The target is a bacterial nucleoside 2-deoxyribosyltransferase: MKDTLKTVISGSYRKHFNQMLEVKTFLEQEGIHVLAPVSHGIVNPGEEFIILDEDPIEDPRTLQDSIFAKIRASSFLVIANIDDYIGKAAVLEMGYAAAMGLQILSVEKVSDPNLAGYCRLMEDVFPRWKNNKEAMAGDRLCLKVN

The starting binder is a 65-residue minibinder: MSSVRELLRELVRRARAPRRIDPEEVERLERAVREYMEENKEDEFDFGLFVSGFIIGLKARLRRR

Structure prediction before any mutation:
Amino acid sequence: MKDTLKTVISGSYRKHFNQMLEVKTFLEQEGIHVLAPVSHGIVNPGEEFIILDEDPIEDPRTLQDSIFAKIRASSFLVIANIDDYIGKAAVLEMGYAAAMGLQILSVEKVSDPNLAGYCRLMEDVFPRWKNNKEAMAGDRLCLKVN
Amino acid sequence: MSSVRELLRELVRRARAPRRIDPEEVERLERAVREYMEENKEDEFDFGLFVSGFIIGLKARLRRR
Repeated sequence: MKDTLKTVISGSYRKHFNQMLEVKTFLEQEGIHVLAPVSHGIVNPGEEFIILDEDPIEDPRTLQDSIFAKIRASSFLVIANIDDYIGKAAVLEMGYAAAMGLQILSVEKVSDPNLAGYCRLMEDVFPRWKNNKEAMAGDRLCLKVN
Repeated sequence: MSSVRELLRELVRRARAPRRIDPEEVERLERAVREYMEENKEDEFDFGLFVSGFIIGLKARLRRR
């Protein structure tokens, strides 16, 4: 049986997809399995293949149900509240995660008093994230301990 | 305002504990939120979204029993 912790990163794909991928890379380096976002298909296998990264689900309600299923499978939720922005879909997902009994980790401090009491800072749970925050200004995480 | 927030806070606490979710408490929260939002709808949009997701989640937990 695998004891791997799993998470979903909630955030704005339109505004912050690159930053969400940086959070994903960090969490994977911490040993966390990230169920969403799905990789955009960066593959380095040395083999030929074609992967369509597009989700075949086009119905908005079915897409939402897919995200909720991933949250149900998760150990905690991460919100990528870059530049103090939490989108409407992410707020809905936060409520769902709370109902599942999950801790909610925020990449930055949450300023909205209606939401702040239900979140913890990610750097308080994963202290190494503090290093990545300083490097996050458009740079990929390249840190490697010997 | 404060009574619905207290009920929400208590239900979040119970959701995070190894406890059963009482269907009657979910219905109470849903009614309290509906009444609260009717009185405060323009000023509390994000609160309403959070609670909507929470109620959806609690109902999903009840179906998985």

The site centres on a target helix running from Lys88 to Met100, flanked by Arg72, Asp112, Asn114 and Tyr118. The binder's second helix lies against this stretch, while its first reaches Tyr118 and the loop at Gly101 to Gln103. All structures and binding effects described here are computed, not measured.

## Position 50

What does F50L do to the starting design? Predicted affinity holds steady, and the swap is not kept. Leucine touches target Met94, Leu115 and Tyr118 as phenylalanine does, losing only Gly95, so this greasy patch seems not to require a ring.

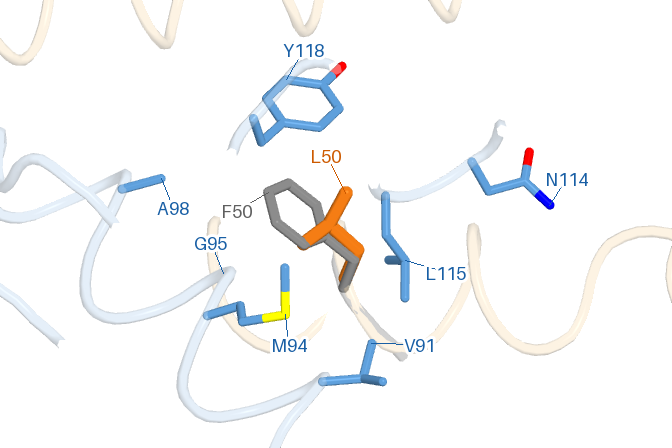
F50L beside target Met94, Leu115 and Tyr118, with the old side chain gray, the new one orange and target residues blue. Here and below, any dashes link polar atoms that lie close in one sampled model; the text goes by what most predictions agree on, which may be fewer bonds.

## Positions 8, 44 and 56

How does L8I/E44R/I56D fare? The modelled interface deteriorates, so the starting design stays. Ile8 only grazes target Tyr118, where leucine packs properly. Arg44, like glutamate, just brushes target Asn114, and Asp56 keeps isoleucine's contact with target Tyr96. Looser packing or the new charges could be responsible.

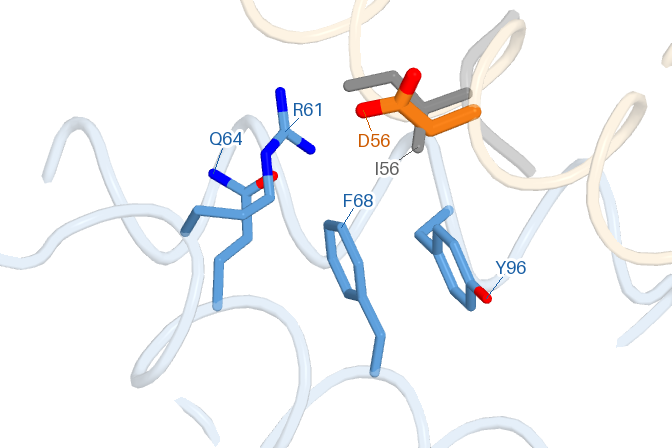
I56D with target Phe68 and Tyr96.

## Positions 45 and 60

What follows from F45E/A60M? Predicted affinity rises, making this the running best. Glu45 keeps phenylalanine's packing on target Lys88 and adds a salt bridge to it. Met60 reaches target Arg72, whereas alanine only skims target Tyr96. Binder Phe54 also gains a backbone hydrogen bond with target Gly95. Charge pairing and longer reach may both contribute.

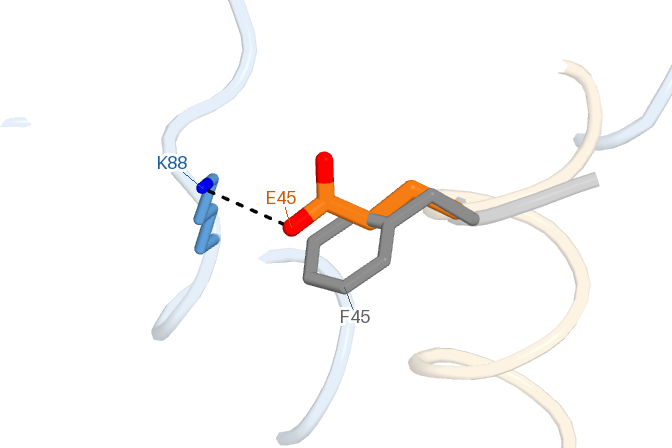
F45E with target Lys88.

## Positions 8, 44 and 49

Does L8G/E44Q/L49V change the prediction? Yes, it is expected to be a weaker binder and is set aside. Gly8 has no side chain to lay on target Tyr118, and Gln44 loses the hydrogen bond that glutamate now makes to target Asn114. The pose shifts: Val49 adds target Leu92 and binder Asp46 pairs with target Lys88, but binder Arg5, Val12 and Ala15 all lose contacts. The first helix's loosened grip probably outweighs the gains.

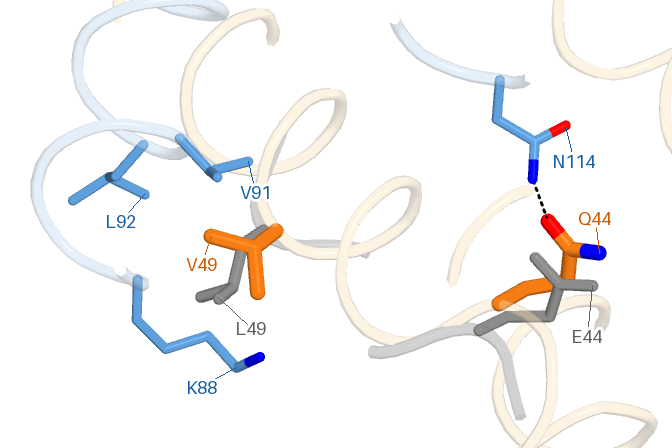
L49V and E44Q with target Lys88, Val91, Leu92 and Asn114.

## Position 64

What does R64M do alone? The modelled interface improves, and the variant becomes the running best. Binder Arg64 sits close to target Arg72, positive against positive. Neutral methionine touches that residue only lightly, so relief of repulsion is the likely benefit. Binder Met60 also gains packing on target Met100.

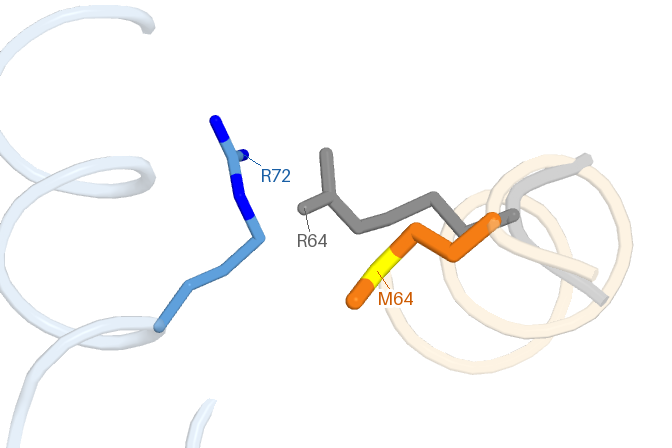
R64M with target Arg72.

## Positions 18, 49 and 54

Where does P18G/L49I/F54A lead? It is expected to be a stronger binder and takes over as the running best. Ile49 adds target Leu92 to leucine's contacts with Lys88 and Val91. Ala54 keeps target Gly95 but gives up the ring's contacts with Ala98 and Ala99, and loop position 18 has no steady contact either way. A backbone hydrogen bond forms between binder Arg9 and target Tyr118, while binder Arg61 loses its bond to target Ala99. The helices may settle differently, but no single swap can be credited.

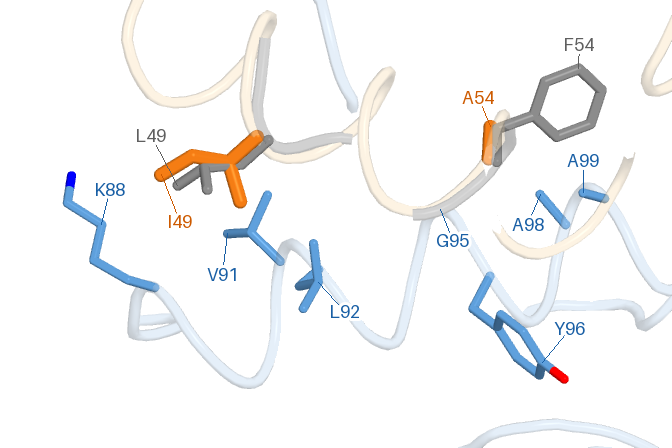
F54A and L49I with target Val91, Leu92, Gly95, Ala98 and Ala99.

## Positions 19 and 47

What about R19E/F47L? Predicted affinity is essentially unchanged, and the running best stays. Loop position 19 has no steady target contact with either charge. Leu47 rests on target Asn114 as phenylalanine does, suggesting that either hydrophobic side chain serves.

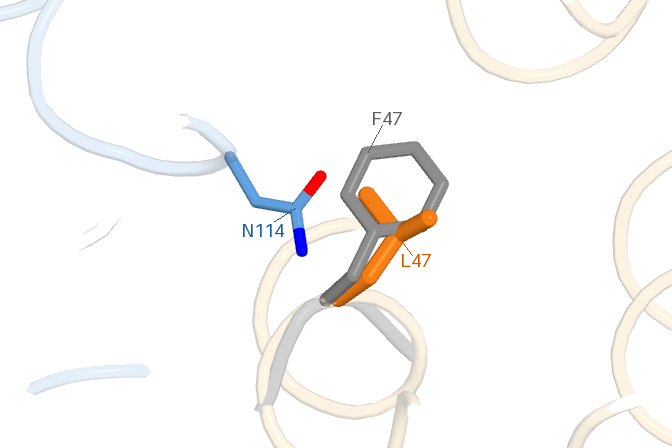
F47L with target Asn114.

## Positions 22, 47 and 56

How does D22T/F47L/I56E compare? The modelled interface is about as good, and nothing is carried forward. Position 22 still has no steady contact, Leu47 keeps target Asn114, and binder Phe50 picks up target Val91. Glu56 lies on target Tyr96 as isoleucine does, perhaps using the carbon stem of its side chain.

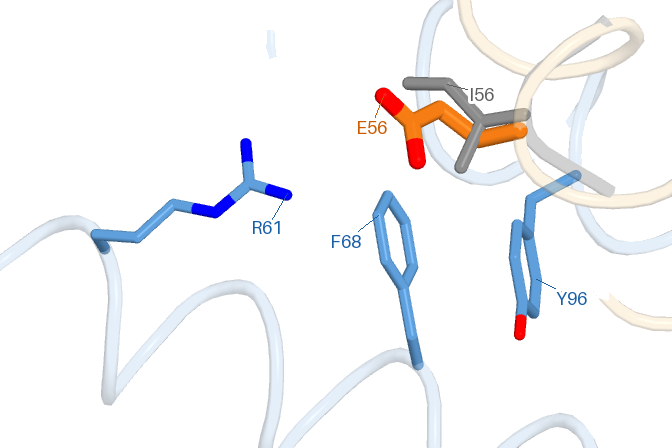
I56E with target Phe68 and Tyr96.

## Positions 52 and 56

What comes of S52E/I56E? Predicted affinity falls sharply, and the pair is dropped. Ser52 grazes target Leu92, but Glu52 finds no steady contact. Glu56 leaves target Tyr96 for a salt bridge with Arg72, and the bond from binder Arg9 to target Tyr118 disappears. The new salt bridge apparently cannot make up for what is lost.

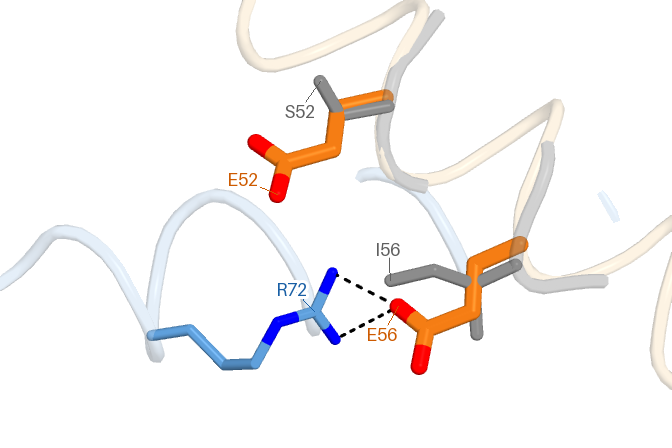
I56E and S52E with target Arg72, the old binder laid onto the new pose.

## Positions 15, 61 and 64

What is the effect of A15K/R61Q/M64Q? The modelled interface deteriorates, leaving the running best in place. Ala15 packs on target Ala99, whereas the long, charged lysine only skims Ala98 through Gly101. Gln61 keeps target Met100 and bonds to the backbone of Ala99, but Gln64 loses methionine's contact with Met100. Binder Gly53 also loses its backbone hydrogen bond with target Tyr96. This largely nonpolar patch may prefer nonpolar partners.

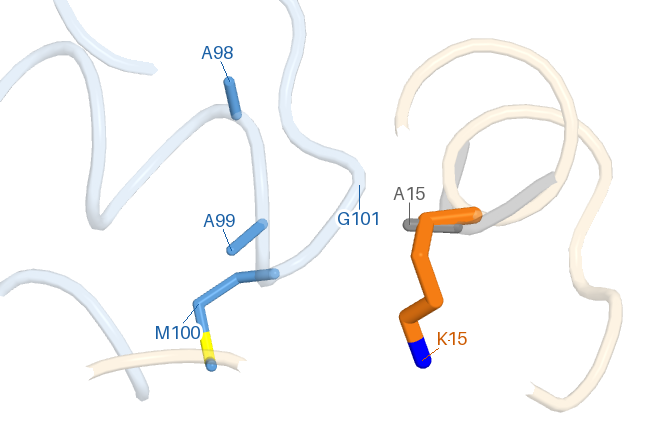
A15K with target Ala98, Ala99, Met100 and Gly101.

## Positions 16, 49 and 54

How does R16I/I49M/A54P turn out? It is expected to be a far weaker binder and is discarded. No reliable pose emerges, so only the old contacts offer clues. Isoleucine cannot replace Arg16's hydrogen bonds to the backbone of target Leu102 and Tyr118. Proline may kink the helix where Ala54 meets target Gly95, and Met49 reshapes the side chain facing target Val91 and Leu92.

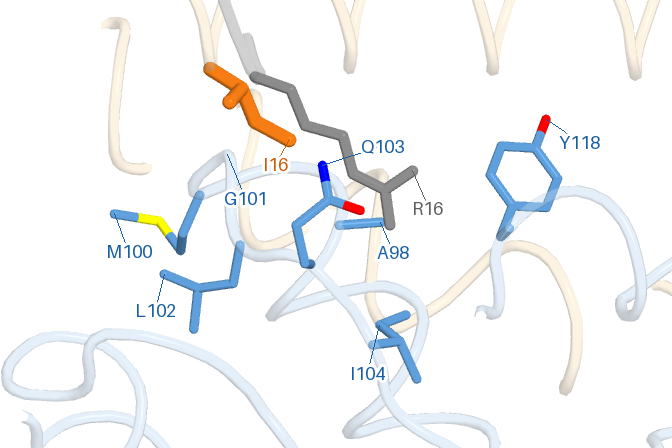
R16I with target Gly101, Leu102, Gln103 and Tyr118, the variant laid onto the earlier design's pose.

## Positions 50, 54 and 57

And F50L/A54V/G57F? Predicted affinity falls steeply, with no dependable pose, and the running best stands. F50L was tolerated alone in the starting design, which points toward the other swaps. Binder Gly57 lies just against target Tyr96, Ala99 and Met100, where a ring may not fit. Position 54 has accommodated phenylalanine, so any trouble with valine beside target Gly95 would more likely come from branching than size.

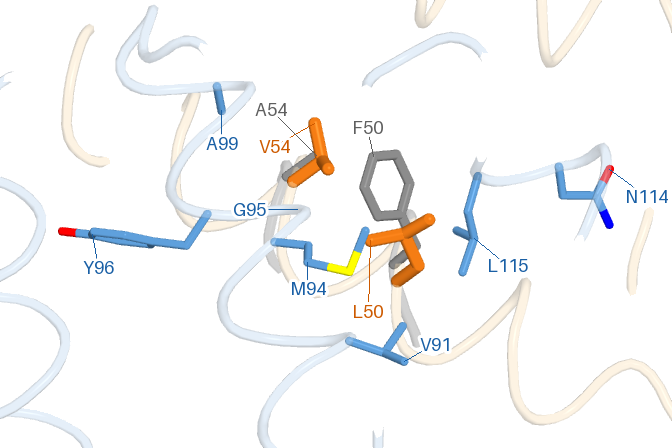
F50L and A54V with target Met94, Gly95 and Leu115, the variant laid onto the earlier design's pose.

## Position 56

What does I56E do by itself? Predicted affinity stays level, and isoleucine is retained. Glutamate again takes over the packing on target Tyr96, so this position seems able to carry a charge.

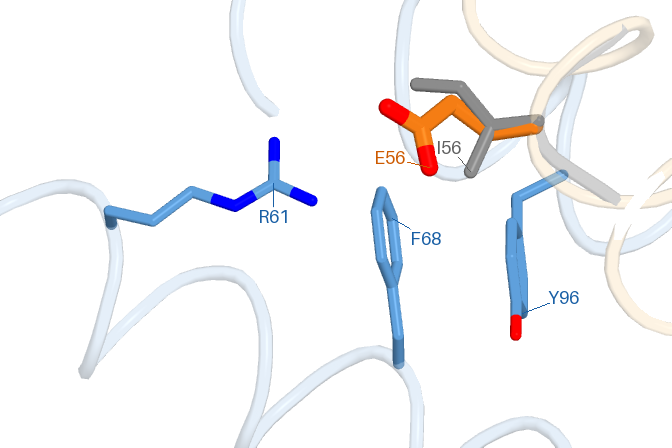
I56E with target Phe68 and Tyr96.

## Position 52

And S52E by itself? The modelled interface neither gains nor loses, so serine stays. Glutamate packs on target Leu92, which serine only grazes. S52E and I56E are thus each tolerated alone but costly together, possibly because two negative charges one helical turn apart repel.

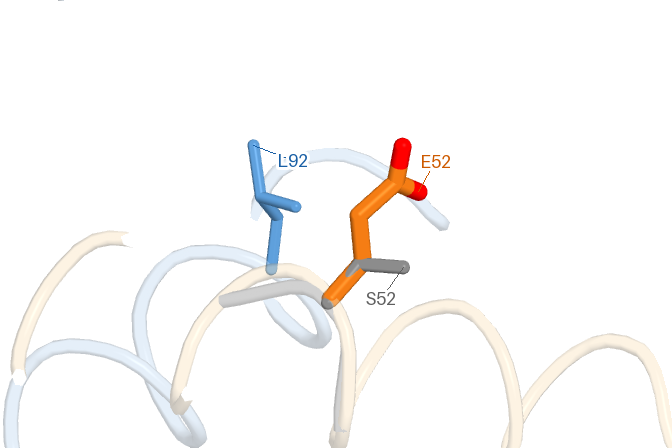
S52E with target Leu92.

## Positions 49, 54 and 60

What happens when I49L/A54F/M60A restores three starting residues? The variant is expected to bind about as well and is not adopted. Leu49 loses target Leu92, Phe54 regains target Ala98 and Ala99, and Ala60 trades target Arg72 and Met100 for Tyr96. Binder Arg61 recovers its hydrogen bond as binder Arg9 loses its own, and binder Glu45 and Met64 add packing. These look like comparable ways to cover the site.

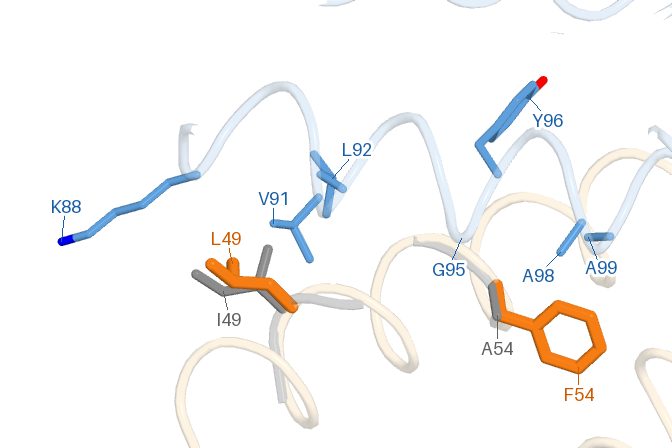
I49L and A54F with target Val91, Leu92, Gly95, Ala98 and Ala99.

## Positions 14 and 58

Does R14K/L58F make a difference? Predicted affinity hardly moves, and neither swap is kept. Position 14 has no steady target contact, and Phe58 covers target Ala99 as leucine does. Binder Arg61 gains a hydrogen bond to the backbone of target Met100, without evident benefit.

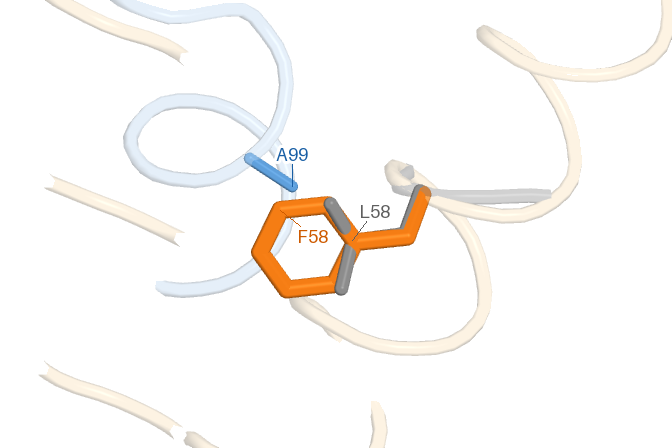
R14K/L58F at position 58, with target Ala99.

## Positions 22, 46 and 52

What does D22S/D46L/S52E bring? The modelled interface is much the same, so the running best remains. Asp46 pairs with target Lys88 but also sits near the negative target Asp112. Leucine removes both attraction and repulsion, which may cancel. Ser22 has no steady contact, Glu52 packs on target Leu92, binder Phe50 adds target Val91, and binder Arg9 loses its hydrogen bond.

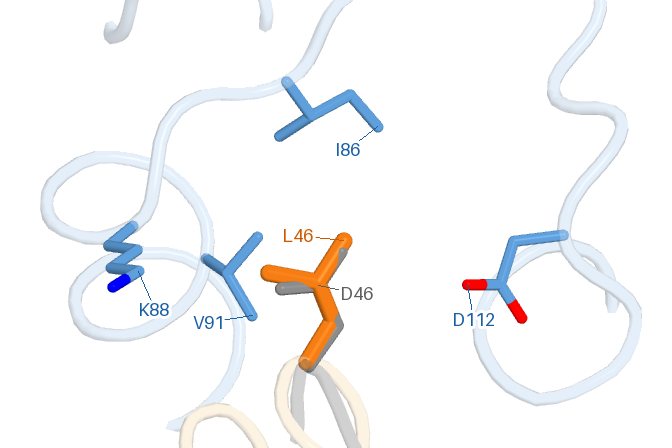
D46L with target Ile86, Lys88, Val91 and Asp112.

## What this target wants

The best design carries P18G/F45E/L49I/F54A/A60M/R64M. It has a confidently modelled interface and is expected to be a far stronger binder than the start: MSSVRELLRELVRRARAGRRIDPEEVERLERAVREYMEENKEDEEDFGIFVSGAIIGLKMRLRMR

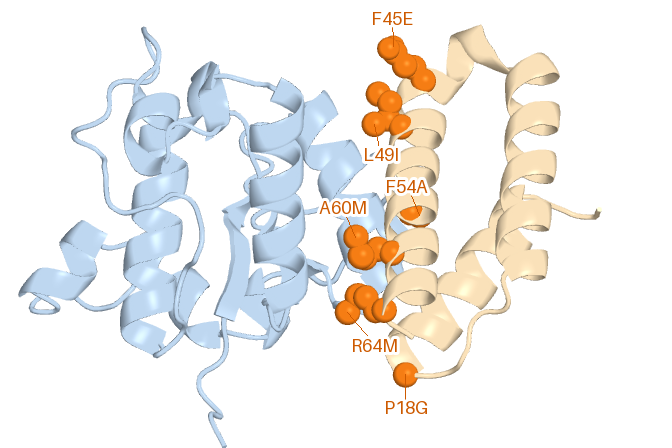
The final complex, with the target pale blue, the binder pale orange and side chains that differ from the start as orange spheres.

The predictions favor a hydrophobic centre, with binder Ile49 or leucine on target Val91, and binder Phe50 or leucine among target Met94, Leu115 and Tyr118. Binder Gly53 and Gly57 lie close to the target helix, while position 54 can hold alanine or phenylalanine. On the first helix, the favored designs keep Leu8, Val12 and Ala15 for packing and Arg16 for hydrogen bonds to the target backbone.

At the edges, the predictions favor glutamate at binder position 45 facing target Lys88 and, most clearly, neutral methionine in place of arginine at 64, near target Arg72. Binder positions 47, 52, 56 and 58 allow some variety.

They disfavor glutamates at 52 and 56 together. On the less certain evidence of combined swaps, they also disfavor replacing Leu8 or Arg16, lysine at 15, proline or valine at 54, and a bulky ring at 57.